# Substitutions in an antibody Fv against BTH_I0359

The starting design is an antibody Fv modelled against a largely helical surface of BTH_I0359, a protein from Burkholderia thailandensis. All structures and binding effects described here come from prediction, not from laboratory measurement.

Target: MQMIYNSPNYCVVEFPPQDGHHAMNSGGYEIVDKNAQREIFIDGELAARFREHVKQLIQAEPSLDEVDEFLGQFDSLMTQPVVLH

Starting design: VH: QVQLVQSGAEVKKPGASVKVSCKAFGYTFTSYRLHWVRQAPGQGLEWVGWIHPSNGKTNYAQKFQGRVTMTRDTSISTAYMELSRLRSDDTAVYYCARLLASRFSSAIWGQGTMVTVSS VL: DIQMTQSPSSVSASVGDRVTIACRASESIAIFLNWYQQRPGKAPQLLIYAFKTLQSGVPSRFSGSGSGTDFTLTINSLQPEDFATYYCQQNFDLDPTFGGGTKLEIK

The predicted pose of the binder on its target:
């Protein structure tokens, strides 16, 4: 696992996909809202679509403010309190 | 207060060009992509393109490739859209907008600029 | 291009009615759908982002739901000020696309 984004507002940790035994396995992401002290873990199709969107975003040379705004769309899905870290 | 303020209405003849301005207030102009969206009378919303003010990179809808140019002047927090070789079906209200929205901010739209193309 | 198909194109309803508006994406857009309200002569205003999250200041009679390609805007207990045109917009691509709009007329 690897921290791929860290701002004053958010932290994102990537959990790599499993090897070729599960060709459709896209791995997962933990998205942490530091200010609300809440998080979500996403996997499966949502993680695959998240990765595709993040790839587009990075290629377009986003600002930190733009990345925070993108992550801020997940606020209603973050129902879990931060338990570690 | 965060807002986008556009230049006034324009009346043009077919074959002319128009340049619409959009001045940003209340946020860091260079931090966010700015979109242009148009709306013909009685019709829906049509994306024209975006510019990133920090580096001037642009991306245009295929329909407008070769006729639209988007620029900015970061010193006055102002973006511009120029549409050339105007046709009557380019008659529309042209909006600039910051479309990325989250718990941090709403989408922000300019008031719109009516461009009328008539013989 | 991700195409957004919106239905119905128009609807007439009375104050107090419940109205639903559908939006379908040509491929999965995950959660990245916005809903706008546009009053005549005005710029669009954001109602809902991330398919279901109400923007600050939007009345609770508005709600959004959906599943990847199929999304719905619901207005419970219509009010006179809800007369407007409603648009969906995908926010999955950096190059957004809009639905064709739904004009809501209040009797």
């Amino acid at each position: 696992m690897q921290m791929i984004y860290n701002s004053p507002n958010y932290c994102v940790v990537e959990f790599p996909p499993q090897d070729g035994h599960h060709a459709m396995n896209s791995g997962g992401y933990e998205i942490v809202d530091k200010n609300a002290q809440r998080e979500i873990f996403i996997d499966g199709e949502l993680a695959a679509r998240f990765r595709e969107h993040v790839k587009q975003l990075i290629q377009a040379e986003p600002s930190l403010d733009e990345v925070d705004e993108f992550l801020g769309q997940f606020d209603s899905l973050m129902t879990q309190p931060v338990v570690l870290h | 207060q965060v807002q986008l303020v556009q230049s006034g209405a324009e009346v043009k003849k077919p074959g002319a060009s128009v340049k619409v301005s959009c001045k940003a207030f209340g946020y860091t102009f260079t931090s966010y992509r700015l979109h242009w969206v148009r709306q013909a009378p009685g019709q829906g919303l049509e994306w024209v393109g975006w510019i990133h003010p920090s580096n001037g990179k642009t991306n245009y809808a295929q329909k407008f490739q070769g006729r639209v140019t988007m620029t900015r002047d970061t010193s006055i927090s102002t973006a511009y859209m120029e549409l050339s070789r105007l046709r009557s079906d380019d008659t529309a209200v042209y909006y600039c907008a910051r479309l990325l929205a989250s718990r941090f901010s709403s989408a922000i739209w300019g008031q719109g600029t009516m461009v009328t193309v008539s013989s | 291009d991700i195409q957004m198909t919106q239905s119905p194109s128009s609807v007439s309803a009375s104050v107090g009615d419940r109205v639903t508006i559908a939006c379908r994406a040509s491929e999965s857009i995950a959660i990245f759908l916005n809903w706008y309200q546009q009053r005549p002569g005005k710029a669009p205003q954001l109602l809902i982002y991330a398919f279901k999250t109400l923007q600050s200041g939007v009345p609770s009679r508005f709600s959004g739901s959906g599943s990847g390609t199929d999304f719905t805007l619901t207005i419970n207990s219509l009010q006179p000020e809800d007369f407007a045109t409603y648009y969906c917009q995908q926010n999955f691509d950096l190059d957004p696309t809009f639905g064709g709009g739904t004009k809501l007329e209040i009797k």

Binder residues carry H: (heavy chain) or L: (light chain) and are numbered sequentially along each chain. Unprefixed residues belong to the target.

The heavy chain covers an acidic stretch comprising Glu61, Asp65, Glu66 and Glu69. The light chain lies against Phe70, Gln73 and Phe74 and reaches across to Arg49, His53 and Gln56. Each mutant is made from the working design, the best one so far.

## 1. H:Phe104His

H:Phe104His in CDR-H3 comes out neutral for predicted binding. Phenylalanine touches Asn9, Tyr10, Asp68, Glu69 and Gly72. Histidine keeps only Tyr10 and Glu69, but a new hydrogen bond to Tyr10 may compensate. Phenylalanine stays.

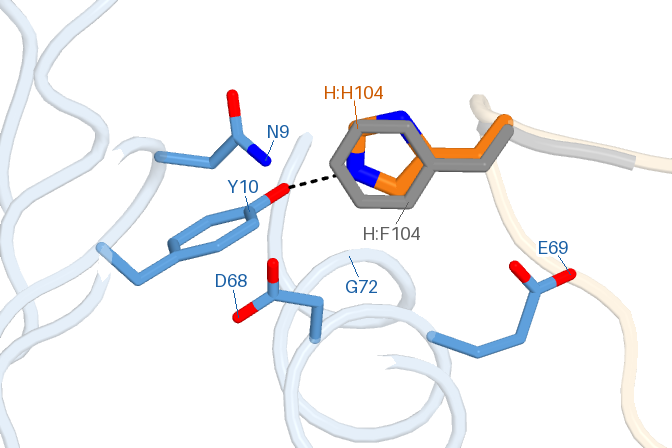
H:Phe104His with the old side chain in gray, the new one in orange, and target residues including Tyr10 and Glu69 in blue. Here and below, any dashes link polar atoms that lie close in one sampled model; the text counts only contacts that most of the models share.

## 2. L:Lys52Ser

Versus the working design, L:Lys52Ser is predicted to bind about equally well. This CDR-L2 lysine only grazes Ser76 and Leu77, so little seems lost when serine makes no lasting contact. The substitution is not kept.

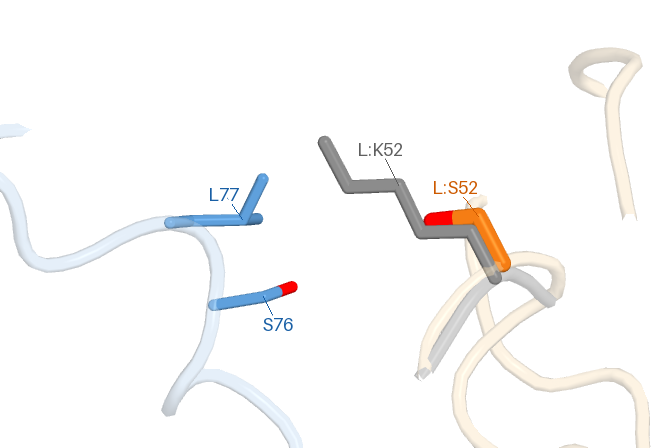
L:Lys52Ser beside Ser76 and Leu77.

## 3. L:Ile29Gln and L:Asn91Thr

Together, L:Ile29Gln and L:Asn91Thr leave predicted affinity essentially unchanged. In CDR-L1, glutamine brushes Arg49 where isoleucine has no stable contact. In CDR-L3, threonine preserves asparagine's hydrogen bond to Gln73, which probably limits the effect. Neither is kept.

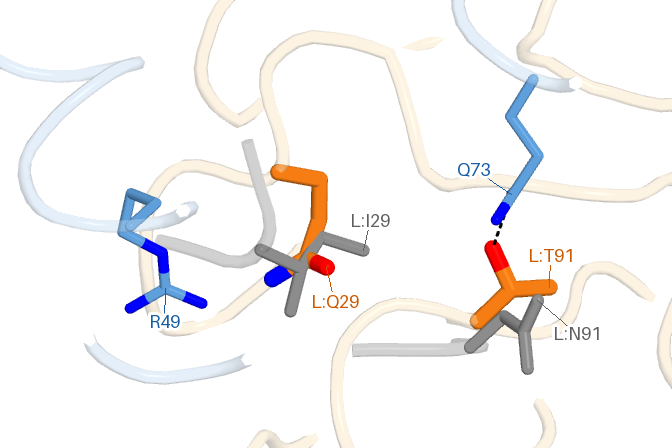
L:Ile29Gln and L:Asn91Thr with Arg49 and Gln73.

## 4. H:His52Asn and L:Asp93Arg

For predicted binding, H:His52Asn with L:Asp93Arg is beneficial. In CDR-H2, histidine's hydrogen bond to Glu66 gives way to asparagine's bonds to the backbone of Ala60 and Glu61, while H:Trp50 settles against Ala60. In CDR-L3, arginine trades aspartate's hydrogen bond to Gln56 for a salt bridge with Glu52, though it lies near the positive Arg49. Either substitution could be responsible, and both enter the working design.

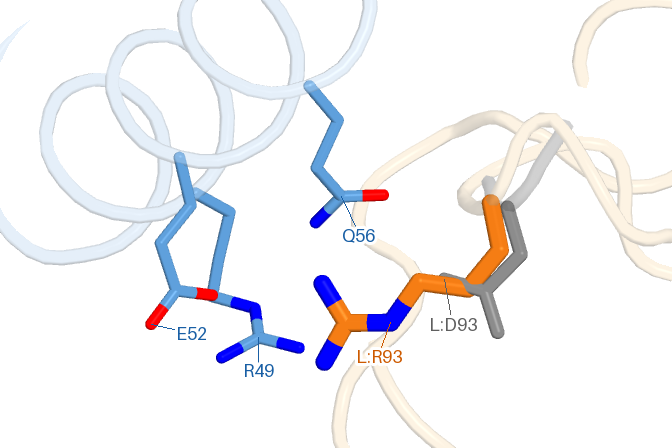
L:Asp93Arg among Arg49, Glu52 and Gln56.

## 5. H:Ser31Asp

H:Ser31Asp in CDR-H1 counts as a loss for predicted binding. The backbone hydrogen bond to Ser63 survives, but serine's hydrogen bond to Asp65 is replaced by a close approach of negative charges. Repulsion is the likely cost, and serine stays.

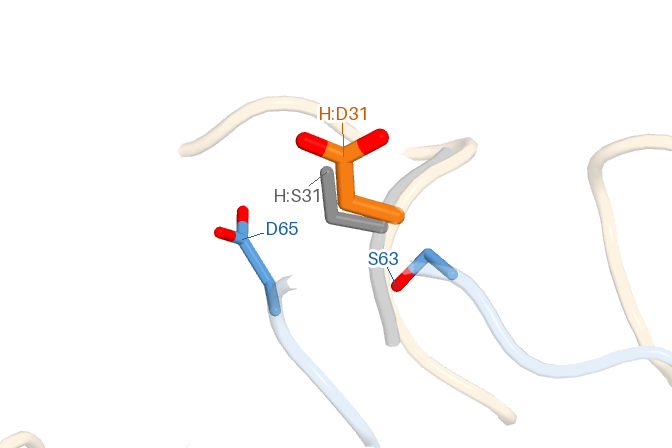
H:Ser31Asp beside Ser63 and Asp65.

## 6. H:Arg33Leu

Compared with the working design, H:Arg33Leu is expected to bind worse. The CDR-H1 arginine forms a salt bridge with Glu66 and a hydrogen bond to the Ala60 backbone. Leucine touches both residues and keeps its own backbone bond to Glu66, but nonpolar contact apparently cannot replace the charged group. Arginine stays.

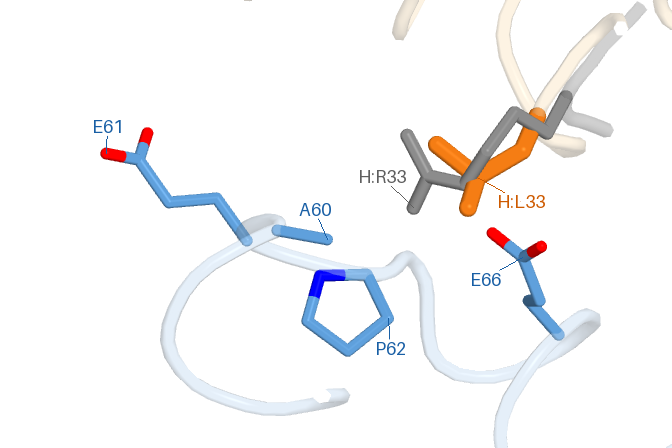
H:Arg33Leu with Ala60, Glu61, Pro62 and Glu66.

## 7. H:Leu100Gly

Within CDR-H3, H:Leu100Gly increases predicted affinity. Leucine rests against Glu66 and Glu69, whereas glycine hardly reaches Glu69. That glutamate gains a salt bridge with H:Arg98 and loses a hydrogen bond from H:Ser102. Removing a bulky hydrophobic group may let the loop fit the acidic surface better. Glycine joins the working design.

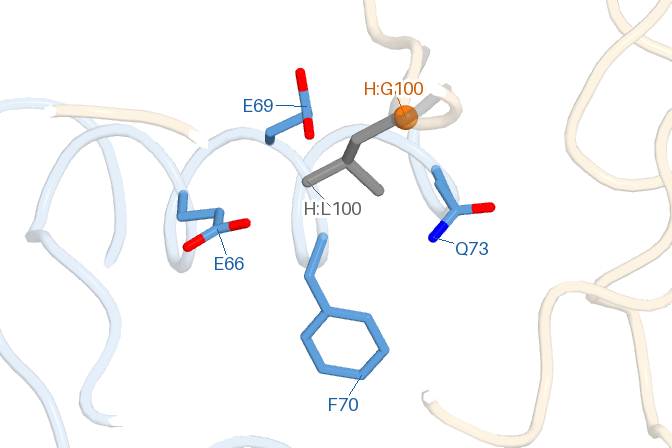
H:Leu100Gly near Glu66, Glu69, Phe70 and Gln73.

## 8. L:Ala50Lys

For modelled binding, L:Ala50Lys in CDR-L2 is strongly detrimental. Lysine keeps alanine's contact with Gln73 and adds a salt bridge to Asp75. However, CDR-H3 loses the salt bridges from H:Arg98 to Glu69 and from H:Arg103 to Asp33, along with H:Ser102's contact with Gly72. The long side chain may crowd that loop. Alanine stays.

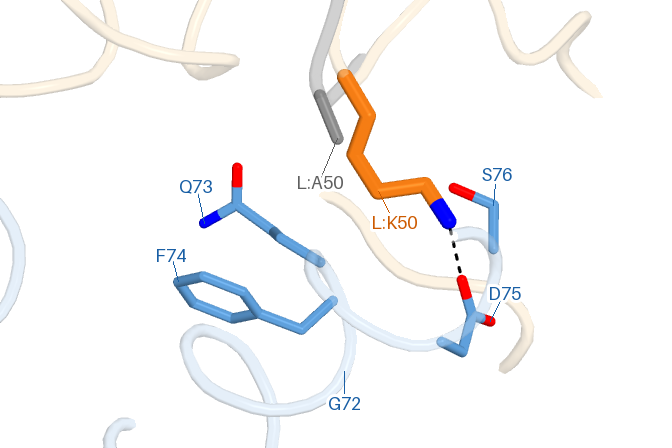
L:Ala50Lys against the stretch from Gly72 to Ser76.

## 9. H:Ser105Thr and L:Arg93Thr

H:Ser105Thr with L:Arg93Thr rates as neutral for predicted binding. In CDR-H3, threonine retains serine's hydrogen bond to Glu69. In CDR-L3, threonine gives up the Glu52 salt bridge and leans on Gln56. The bridge from H:Arg98 to Glu69 also disappears, suggesting that neither is indispensable. The pair is not kept.

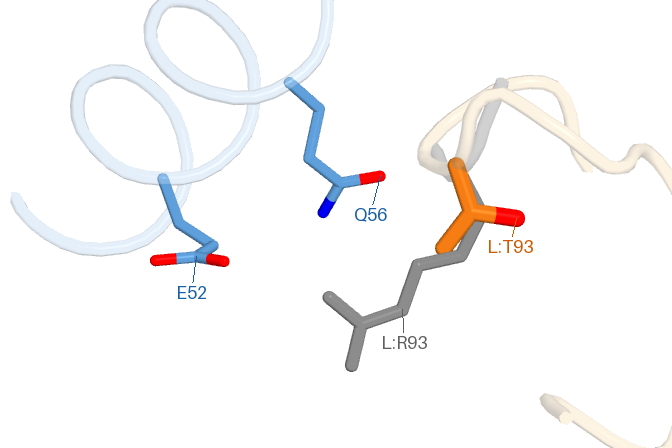
L:Arg93Thr with Glu52 and Gln56.

## 10. H:Tyr32Pro and L:Phe92Asn

Against the working design, the mutant carrying H:Tyr32Pro and L:Phe92Asn is predicted to bind worse. The CDR-H1 tyrosine lies against Asp65 and Glu69, while proline only skims Ser63 and Glu66. The CDR-L3 phenylalanine covers Arg49, Glu52 and His53, while asparagine retains just the backbone hydrogen bond to His53. Lost aromatic surface is a plausible cause, though the two effects cannot be separated. Both rings stay.

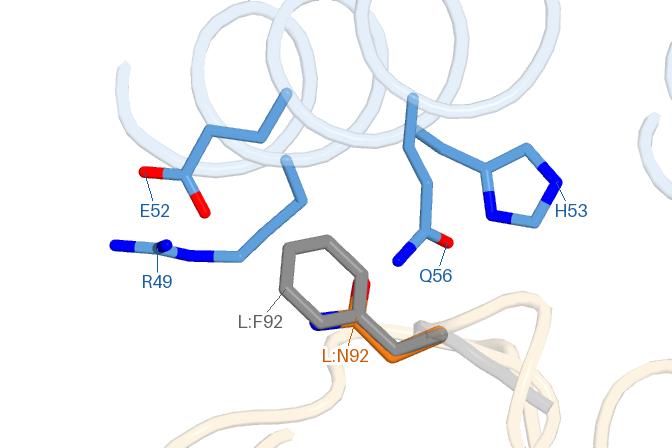
L:Phe92Asn near Arg49, Glu52, His53 and Gln56.

## 11. L:Arg93Asn

Within CDR-L3, L:Arg93Asn does not appreciably alter predicted affinity. Asparagine makes only glancing contact with His53 and Gln56. Losing the attraction to Glu52 may be offset by relief from repulsion by Arg49. Arginine stays, although it appears replaceable.

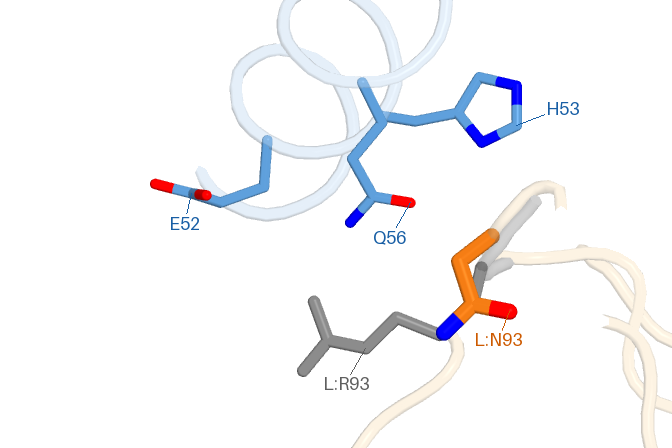
L:Arg93Asn with Glu52, His53 and Gln56.

## 12. H:Asn52Gly

For computed binding, H:Asn52Gly in CDR-H2 is neutral. Glycine loses the hydrogen bonds to the Ala60 and Glu61 backbone, and H:Trp50 leaves Ala60. Taken with mutant 11, this hints that mutant 4 owes more to removing histidine or aspartate than to its new bonds. Asparagine stays.

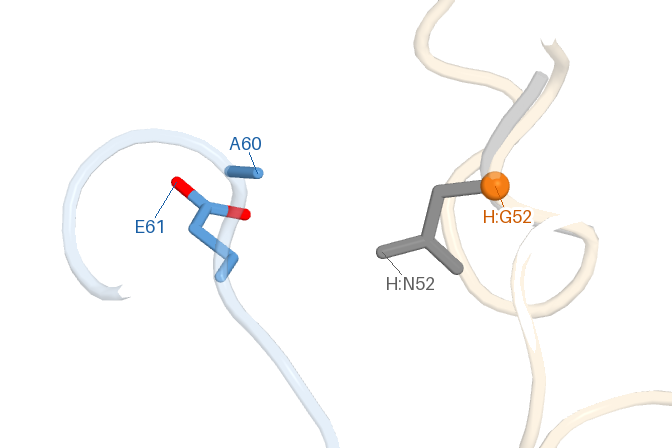
H:Asn52Gly beside Ala60 and Glu61.

## 13. H:Asn55Ser and L:Lys52Ser

H:Asn55Ser with L:Lys52Ser amounts to a draw for predicted binding. In CDR-H2, serine takes over asparagine's hydrogen bond to Glu61, so either small polar group seems adequate. In CDR-L2, serine again sheds lysine's marginal contact with Ser76 and Leu77. Neither is kept.

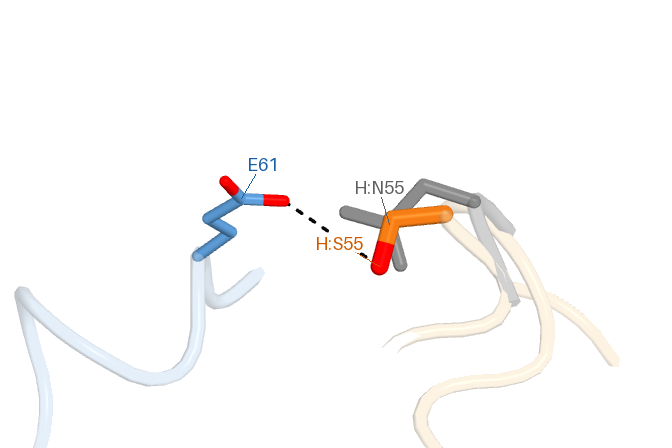
H:Asn55Ser beside Glu61.

## 14. H:Gly100Arg

Relative to the working design, H:Gly100Arg probably binds worse, as modelled. Where glycine makes almost no contact, arginine hydrogen-bonds to His53 and presses against Glu69, Phe70 and Gln73. Meanwhile H:Arg33 loses its backbone bond to Glu66. As with leucine, bulk at this CDR-H3 position may disturb the surrounding fit. Glycine stays.

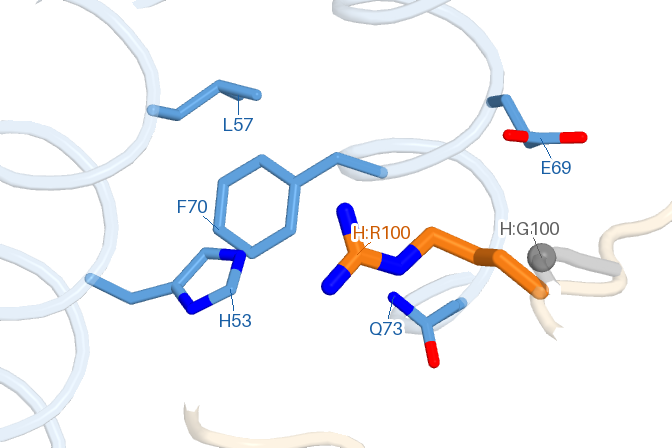
H:Gly100Arg among His53, Leu57, Glu69, Phe70 and Gln73.

## 15. H:Arg103Asn

Within CDR-H3, H:Arg103Asn slightly increases predicted affinity. Arginine reaches out to form a salt bridge with Asp33. Asparagine instead sits against Asp75 and hydrogen-bonds to it, while its backbone bonds to that of Gly72. A closer fit to the helix may explain the small gain, and the substitution is kept.

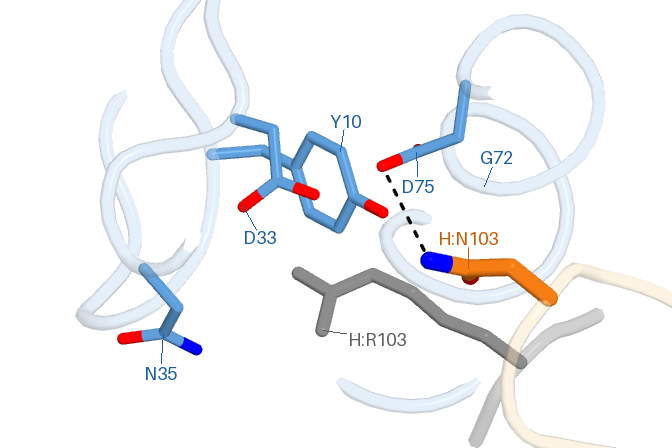
H:Arg103Asn with Tyr10, Asp33, Gly72 and Asp75.

## The final design

The best design is mutant 15, which combines H:His52Asn, H:Leu100Gly, H:Arg103Asn and L:Asp93Arg. It is predicted to bind far better than the starting design, and its interface is modelled with confidence.

Final design: VH: QVQLVQSGAEVKKPGASVKVSCKAFGYTFTSYRLHWVRQAPGQGLEWVGWINPSNGKTNYAQKFQGRVTMTRDTSISTAYMELSRLRSDDTAVYYCARLGASNFSSAIWGQGTMVTVSS VL: DIQMTQSPSSVSASVGDRVTIACRASESIAIFLNWYQQRPGKAPQLLIYAFKTLQSGVPSRFSGSGSGTDFTLTINSLQPEDFATYYCQQNFRLDPTFGGGTKLEIK

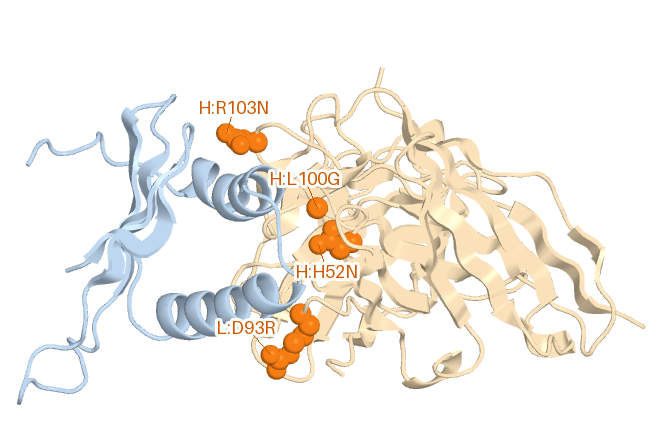
The final complex, with the target in pale blue, the binder in pale orange and side chains that differ from the start as orange spheres.

## What this target wants

Along the acidic stretch, the predictions favor hydrogen-bond donors and well-placed positive charge: H:Ser31 at Asp65, H:Arg33 at Glu66, and serine or threonine at H:105 facing Glu69. They also favor keeping the aromatic pair H:Tyr32 and L:Phe92, which are tested only together.

Small side chains fare best at H:100 (glycine) and L:50 (alanine), and asparagine has a slight edge over arginine at H:103. Several alternatives are tolerated at H:52 and L:93, though at least one of the original histidine and aspartate appears worth replacing.

The predictions argue against a negative charge beside Asp65, a hydrophobic replacement for H:Arg33, and long side chains at H:100 or L:50, even when these add contacts of their own.